Substitutions in a nanobody designed against toxin YoeB

The target is toxin YoeB from Candidatus Daviesbacteria, or possibly one domain of it.

Target sequence: MNLDPLRPKTVKYLQNHNLTTKFEKQVELLLRDFRHPGLHNELLEPKEFGVRSFRINRSYRALFIYDQDMDTIRIVKITKHYQ

Starting nanobody (VHH) sequence: QVQLQESGGGLVQAGGSLRLSCAASGGFSNNYLLAWFRQAPGKAREFAAGIDWRSGSTDYEDSVKGRFTISRDNAKNTMYLQMNSLKPEDTAVYYCAARFSVLGPLDFPESKMSYWGKGTQVTVSS

Structure prediction before any mutation:
Amino acid sequence: MNLDPLRPKTVKYLQNHNLTTKFEKQVELLLRDFRHPGLHNELLEPKEFGVRSFRINRSYRALFIYDQDMDTIRIVKITKHYQ
Amino acid sequence: QVQLQESGGGLVQAGGSLRLSCAASGGFSNNYLLAWFRQAPGKAREFAAGIDWRSGSTDYEDSVKGRFTISRDNAKNTMYLQMNSLKPEDTAVYYCAARFSVLGPLDFPESKMSYWGKGTQVTVSS
Repeated sequence: MNLDPLRPKTVKYLQNHNLTTKFEKQVELLLRDFRHPGLHNELLEPKEFGVRSFRINRSYRALFIYDQDMDTIRIVKITKHYQ
Repeated sequence: QVQLQESGGGLVQAGGSLRLSCAASGGFSNNYLLAWFRQAPGKAREFAAGIDWRSGSTDYEDSVKGRFTISRDNAKNTMYLQMNSLKPEDTAVYYCAARFSVLGPLDFPESKMSYWGKGTQVTVSS
């Protein structure tokens, strides 16, 4: 399972919110064990768009798409919980 | 978990050559930076050479530039360190280390390296 390169704005957002270390740990876990309970990996509504989220910490989640044909994760955005 | 196994250490005379290998397994991928660190007797463990597995970009500590060459074999998930013109000062335990890195520049701070091999001894005699 591979990760597409992060967009520059996503990198900047993670840096500005001091999330880089926690994000890297969680995405490494995602690539190793996609359904690990600590990820809180959720398929978001509307489900037909295939957008999922995983937990970075108590306050932030990463939204992503899994391309099954390419076996690849693409990070769409980082969002604050309840936002 | 990424697992790293070094091999190829040994005793060699000054001016000689040696090639170290580091086999990576356990969820290893292009998302890792790999590095060789070394620890001489009584000294802190220090960066020697590193490689970005995705791009193949490399970096070297100044004292080994021109003498050491880091390379990779993607098919075998194996990193190599070719050490030429060896000096007694190169005597150390050599560690393979890995860091998951998708955000940052090519750098290899020891505190950021998450996975370590057990090390292989290199001894350079006069």

The site on the target comprises N-terminal loop residues (M1, N2, L3, P5 and L6) and a helical surface (V11, Q15, T20, F23, E24, V27, E28, L31 and R32). Numbering is sequential along each chain and follows no antibody scheme. All structures and binding effects described here are model predictions, and experiments might show something different.

Each step is compared with the working design, the best so far, which is initially the starting nanobody. All substitutions are in the binder.

1. Y to H at position 32 (CDR1) is combined with R to Y at position 54 (CDR2). Y32 lies against target E28 and hydrogen-bonds to it, while R54 bonds to the backbone of target L3. The variant is predicted to bind worse and is dropped. It cannot be placed reliably on the target; loss of either hydrogen bond could be responsible.

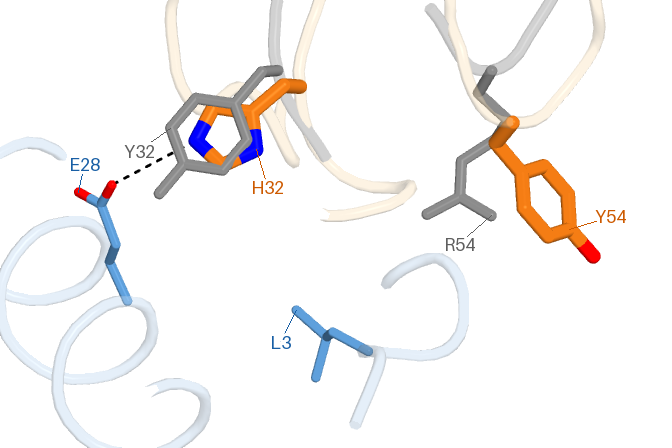
Y to H at position 32 and R to Y at position 54 with target L3 and E28, showing old side chains in gray, new ones in orange and target residues in blue. The close-ups each come from a single predicted structure, whose polar contacts are dashed; a bond that most other predictions lack is treated as absent in the text.

2. The substitution is S to T at position 101 (CDR3), where serine only grazes target E24. Predicted affinity is essentially unchanged, and the working design stays as it is. T101 hydrogen-bonds to target E24 and binder V102 gains contact with target F23, but binder L103 loses its packing against target L6 and E24. These shifts may cancel.

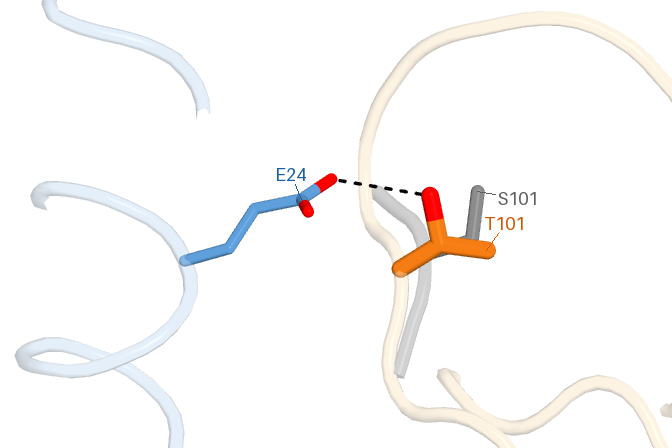
S to T at position 101, with target E24.

3. S to T at position 101 is paired with S to L at position 29 (CDR1). S101 brushes target E24, and S29 has no consistent partner on the target. The pair is predicted to improve binding, and both substitutions enter the working design. The contact changes of step 2 recur, and binder V102 also reaches target L6. Since T101 alone is neutral, L29 appears to matter, by itself or together with T101, although it makes no lasting target contact that would explain why.

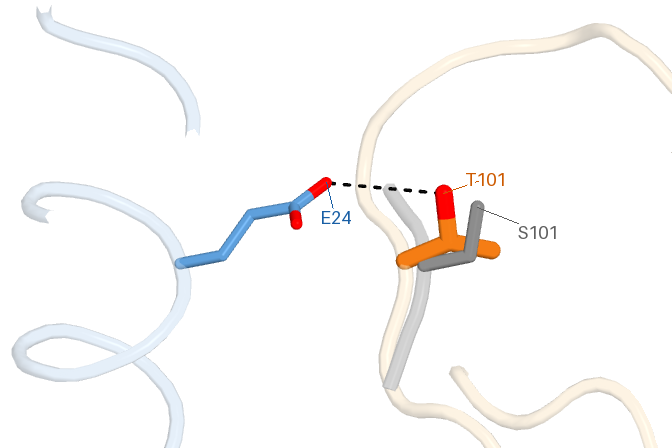
S to T at position 101, beside target E24.

4. Y to E at position 32 accompanies F to R at position 100 (CDR3). Y32 bonds to target E28, and F100 lies across target E24, V27, E28 and L31. Predicted affinity decreases sharply, and neither is kept. No dependable binding mode emerges. Glutamate may be repelled by target E28, and arginine may be a poor match for nonpolar V27 and L31, but the effects cannot be separated.

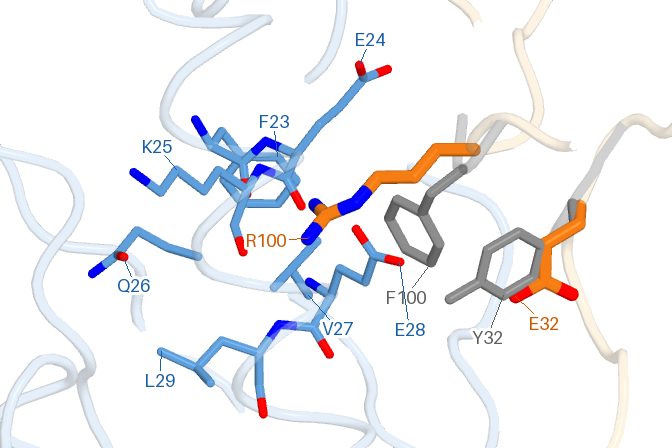
F to R at position 100 and Y to E at position 32, overlaid on the earlier design's pose, with target residues F23 through L29.

5. The substitution is F to N at position 28 (CDR1), where the ring rests against target M1. The variant is expected to be a stronger binder and becomes the working design. N28 hydrogen-bonds to target N2, while binder L103 loses contact with target V11. A small polar amide probably suits this end of the target chain better than a large hydrophobic ring.

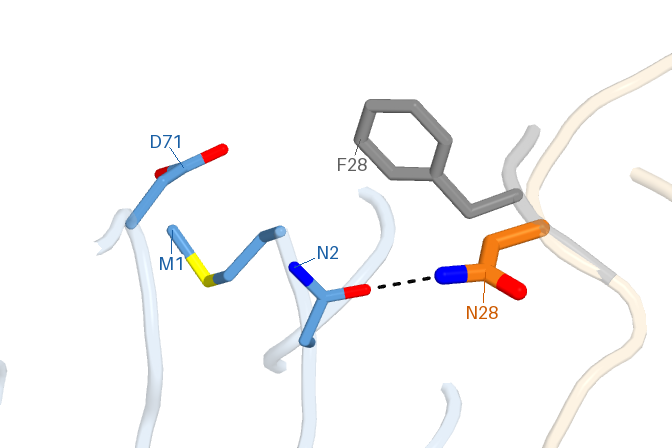
F to N at position 28, with target M1, N2 and D71.

6. Y to F at position 115 (CDR3) removes the hydroxyl from a tyrosine that hydrogen-bonds to target E28 and leans against it. This is predicted to impair binding greatly, so Y115 stays. F115 only skims E28, and binder Y32 also loses its packing there, although binder R54 gains contact with target P5. The hydroxyl likely holds the surrounding rings in place around the glutamate.

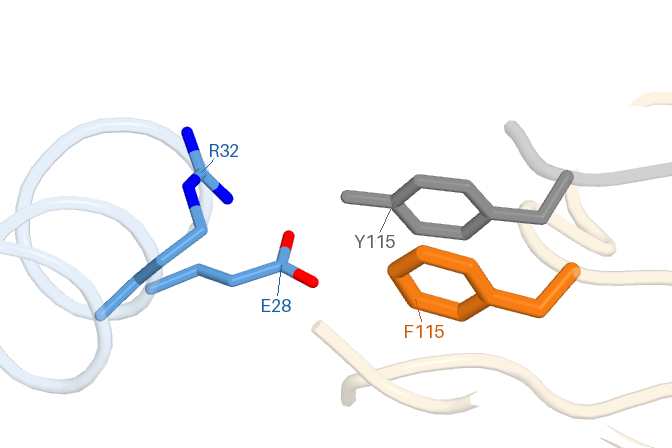
Y to F at position 115, with target E28 and R32.

7. K to T at position 112 (CDR3) replaces a lysine in marginal contact with target T21. The calculation strongly disfavors it, and K112 is retained. T112 has no regular target contact, while binder V102 and L103 pick up target L3 and V11, respectively. These contacts do not explain so large an effect; losing a positive charge near an acidic surface is one possibility.

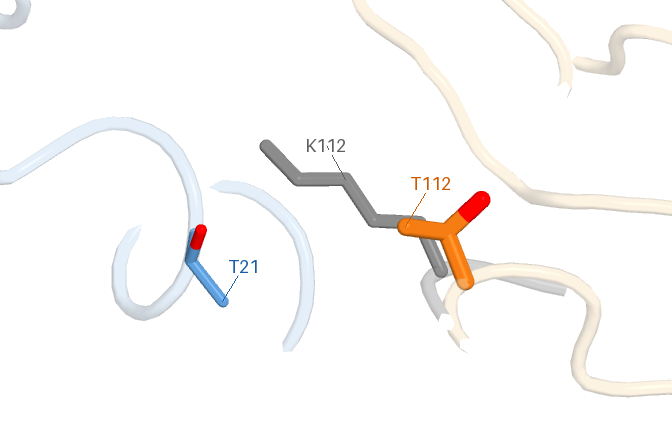
K to T at position 112, with target T21.

8. N to S at position 31 (CDR1) is combined with Y to W at position 115. N31 lightly contacts target L3, and Y115 both bonds to and rests against target E28. The variant is expected to be a much weaker binder and is discarded. S31 remains at the edge of L3, and W115 keeps a hydrogen bond to E28 without the packing. The neighboring contacts gained in step 7 reappear. Together with step 6, this suggests that position 115 needs tyrosine's shape as well as a donor, though S31 may contribute to the loss.

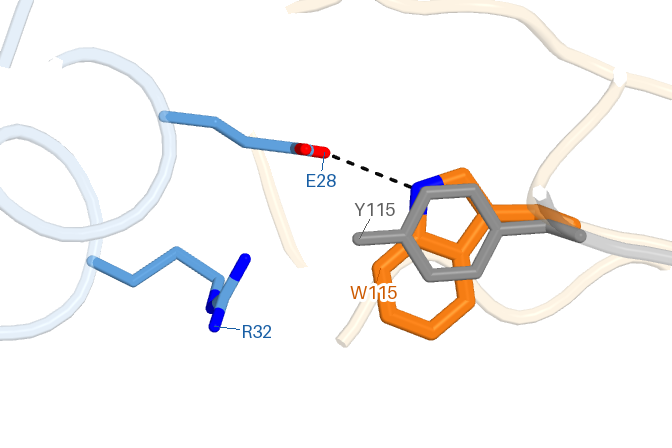
Y to W at position 115, with target E28 and R32.

9. S to R at position 57 (CDR2) changes a residue with no sustained target contact. Predicted affinity increases, and R57 is carried forward. The arginine also lacks a stable partner, so direct contacts offer no explanation. Longer-range attraction to the site's glutamates may play a part.

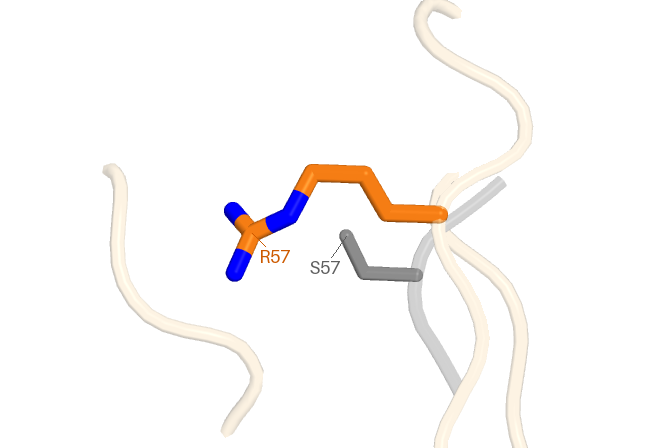
S to R at position 57, with no target residue near enough to draw.

10. N to D at position 30 (CDR1) alters a residue that just reaches target N2. The variant is predicted to bind far worse and is set aside. D30 loses that slight contact, while binder V102 and L103 gain target L3 and V11. Because aspartate is nearly the same shape as asparagine, the added negative charge or the lost amide donor is a plausible cause.

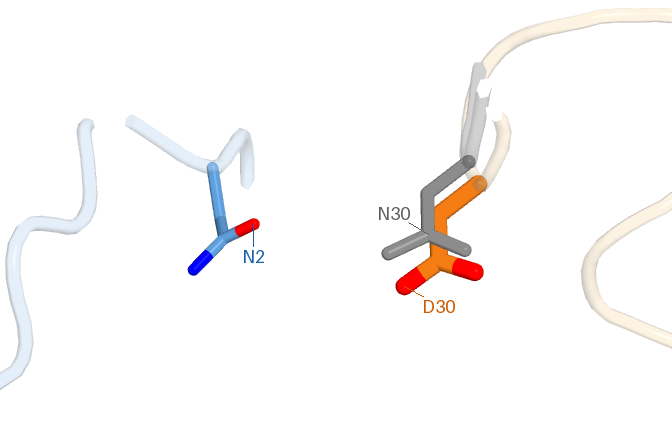
N to D at position 30, with target N2.

11. This step combines T to H at position 101, V to W at position 102 and L to Y at position 103, all in CDR3. T101 and the V102 backbone hydrogen-bond to target E24, V102 sits against target L6, F23 and E24, and L103 meets target T20. The set is disfavored by the calculation and is not adopted. H101 disengages, and Y103 shifts to target V11. W102 extends its packing to target L14 and T20 and bonds to E24, but no longer through its backbone. Binder N31 gains a bond to the backbone of target L3. The extra contacts apparently fail to compensate for the original bonds to E24, though no single substitution can be blamed.

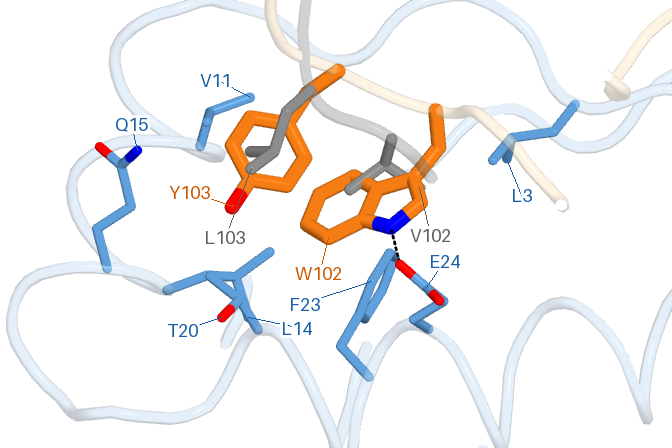
V to W at position 102 and L to Y at position 103, with target residues including V11, L14, T20, F23 and E24.

12. V to Y at position 102 enlarges the residue that nestles against target L6, F23 and E24 and bonds to E24 through its backbone. Predicted affinity decreases greatly, so V102 remains. Y102 keeps the packing and bonds to E24, but its backbone now pairs with that of target L6, and CDR1 gains contacts with target M1 and N2. Meanwhile, binder F100 and T101 lose their hold on target E24, and binder L103 leaves target T20. As with tryptophan, the bulky ring probably displaces CDR3 from its seat on the helix.

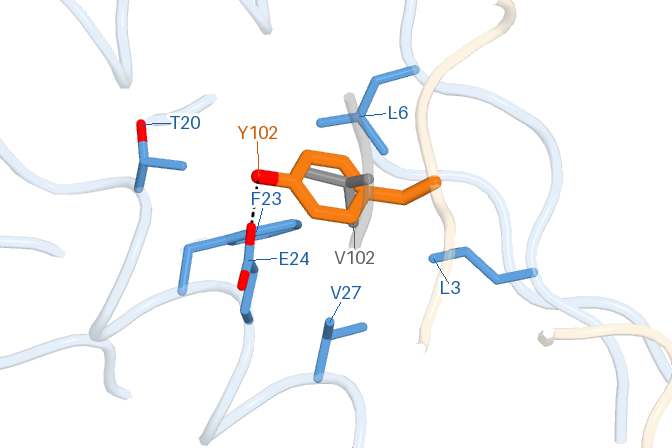
V to Y at position 102, with target L3, L6, T20, F23, E24 and V27.

13. G to S at position 104, P to E at position 105 and M to L at position 113 change CDR3 residues that do not consistently touch the target. The variant is predicted to bind better, and all three join the working design. The new residues also make no persistent contact, leaving the gain unexplained. An effect on loop conformation is possible, but cannot be assigned to any one of them.

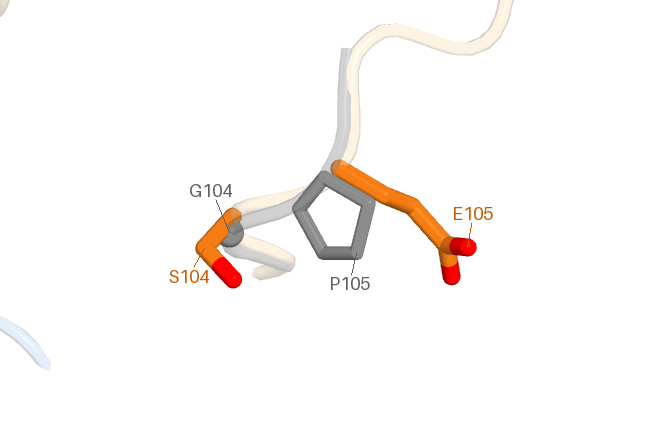
G to S at position 104 and P to E at position 105, with no target residue close enough to show.

14. Y to Q at position 32 replaces a ring that flanks target E28 and hydrogen-bonds to it. The substitution is predicted to impair binding and is not kept. Q32 makes only glancing contact with E28. Glutamine can also donate hydrogen bonds, but seems to lack the reach and flat surface that tyrosine supplies.

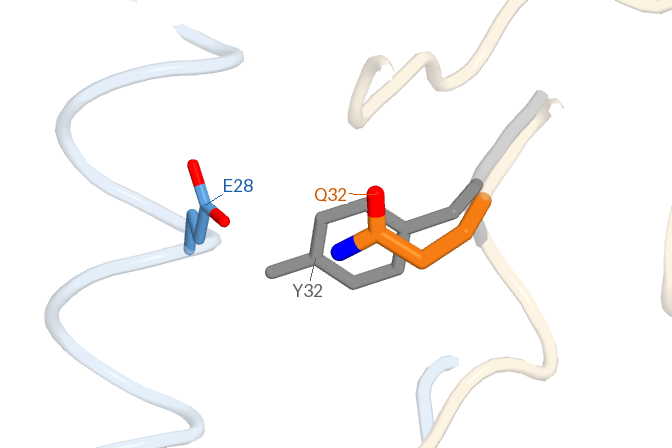
Y to Q at position 32, with target E28.

15. F to R at position 100 is combined with T to Y at position 101 and Y to N at position 115. F100 covers target E24, V27, E28 and L31, T101 bonds to E24, and Y115 bonds to and lies against E28. The variant is strongly disfavored by the calculation and is dropped. Its placement on the target is uncertain, perhaps because nonpolar packing and bonds to both glutamates are disturbed at once.

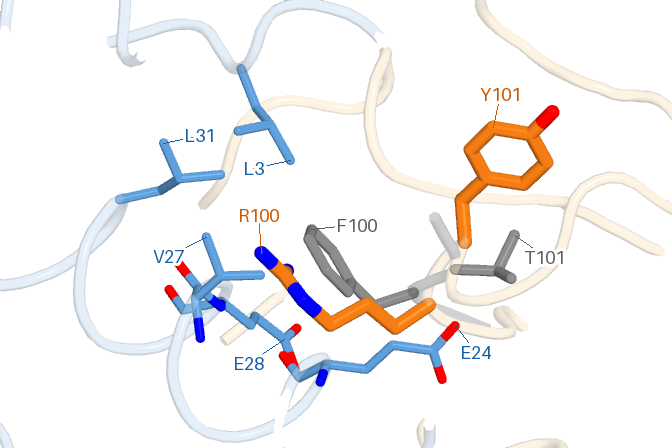
F to R at position 100 and T to Y at position 101, overlaid on the earlier design's pose, with target L3, E24, V27, E28 and L31.

16. Y to P at position 32 is paired with F to P at position 100. Both original rings contact target E28, and F100 also spans target E24, V27 and L31. The result is expected to be a far weaker binder, and the working design is unchanged. The modelled complex is too uncertain to assign contacts. Proline offers neither an aromatic face nor a hydrogen-bond donor, and may also distort the loops.

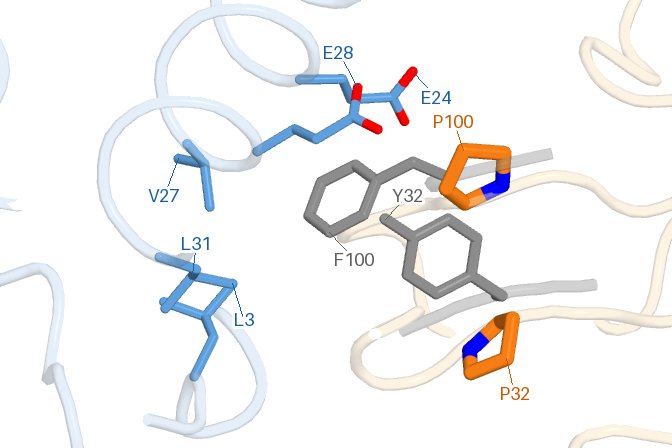
F to P at position 100 and Y to P at position 32, with target L3, E24, V27, E28 and L31.

17. F to L at position 100 puts an aliphatic side chain in place of the ring lying over target E24, V27, E28 and L31. The variant is predicted to bind much worse, so F100 is kept. L100 contacts target L3, E24 and E28 but misses V27 and L31. Binder T101 and V102 lose their hydrogen bonds to target E24, and binder L103 loses target T20, while binder N31 gains contacts with the target's N-terminus. Hydrophobicity alone appears insufficient: the broad ring probably also positions the adjoining CDR3 residues.

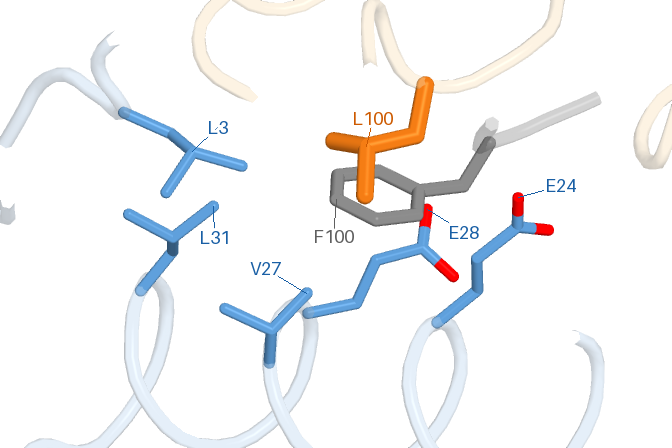
F to L at position 100, with target L3, E24, V27, E28 and L31.

The best design overall is the one from step 13, which is predicted to bind far better than the starting nanobody and has a confidently modelled interface. Its new residues are N28, L29, R57, T101, S104, E105 and L113.

Final sequence: QVQLQESGGGLVQAGGSLRLSCAASGGNLNNYLLAWFRQAPGKAREFAAGIDWRSGRTDYEDSVKGRFTISRDNAKNTMYLQMNSLKPEDTAVYYCAARFTVLSELDFPESKLSYWGKGTQVTVSS

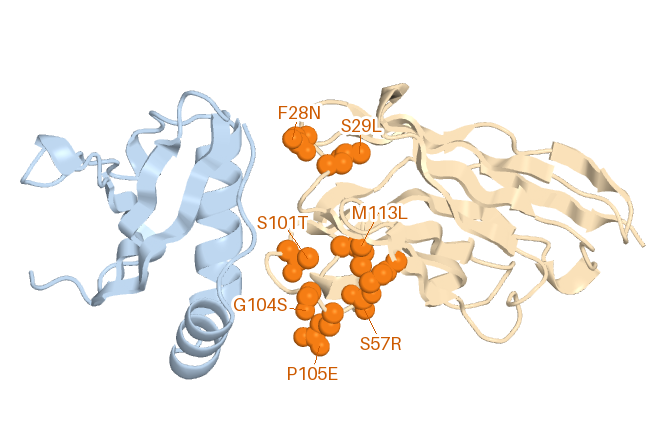
The whole final complex, with the target in pale blue, the binder in pale orange and side chains that differ from the start as orange spheres.

The predictions favor a binder that hydrogen-bonds to target E24 and E28 while covering the nonpolar surface beside them. Target E28 is best served by tyrosines at binder positions 32 and 115, and the patch at target V27 and L31 by phenylalanine at position 100. Target E24 accepts bonds from binder T101 and the backbone of V102, whose compact side chain fits against target L6 and F23, while binder L103 covers target T20. Along the target's N-terminal loop, the favored arrangement has polar binder residues, N28 and R54, bonding to target N2 and the L3 backbone.

Outside these contacts, the calculations favor keeping binder N30 and K112 and adopting L29, R57 and the S104, E105 and L113 group, for reasons that remain unclear. Net charge is not a sufficient guide, since that group adds a glutamate. The predictions argue against replacing the aromatic residues at positions 32, 100 and 115, even conservatively, against bulky rings at position 102, and against aspartate at position 30. They also disfavor gaining peripheral contacts at the cost of the hydrogen bonds to target E24 and E28.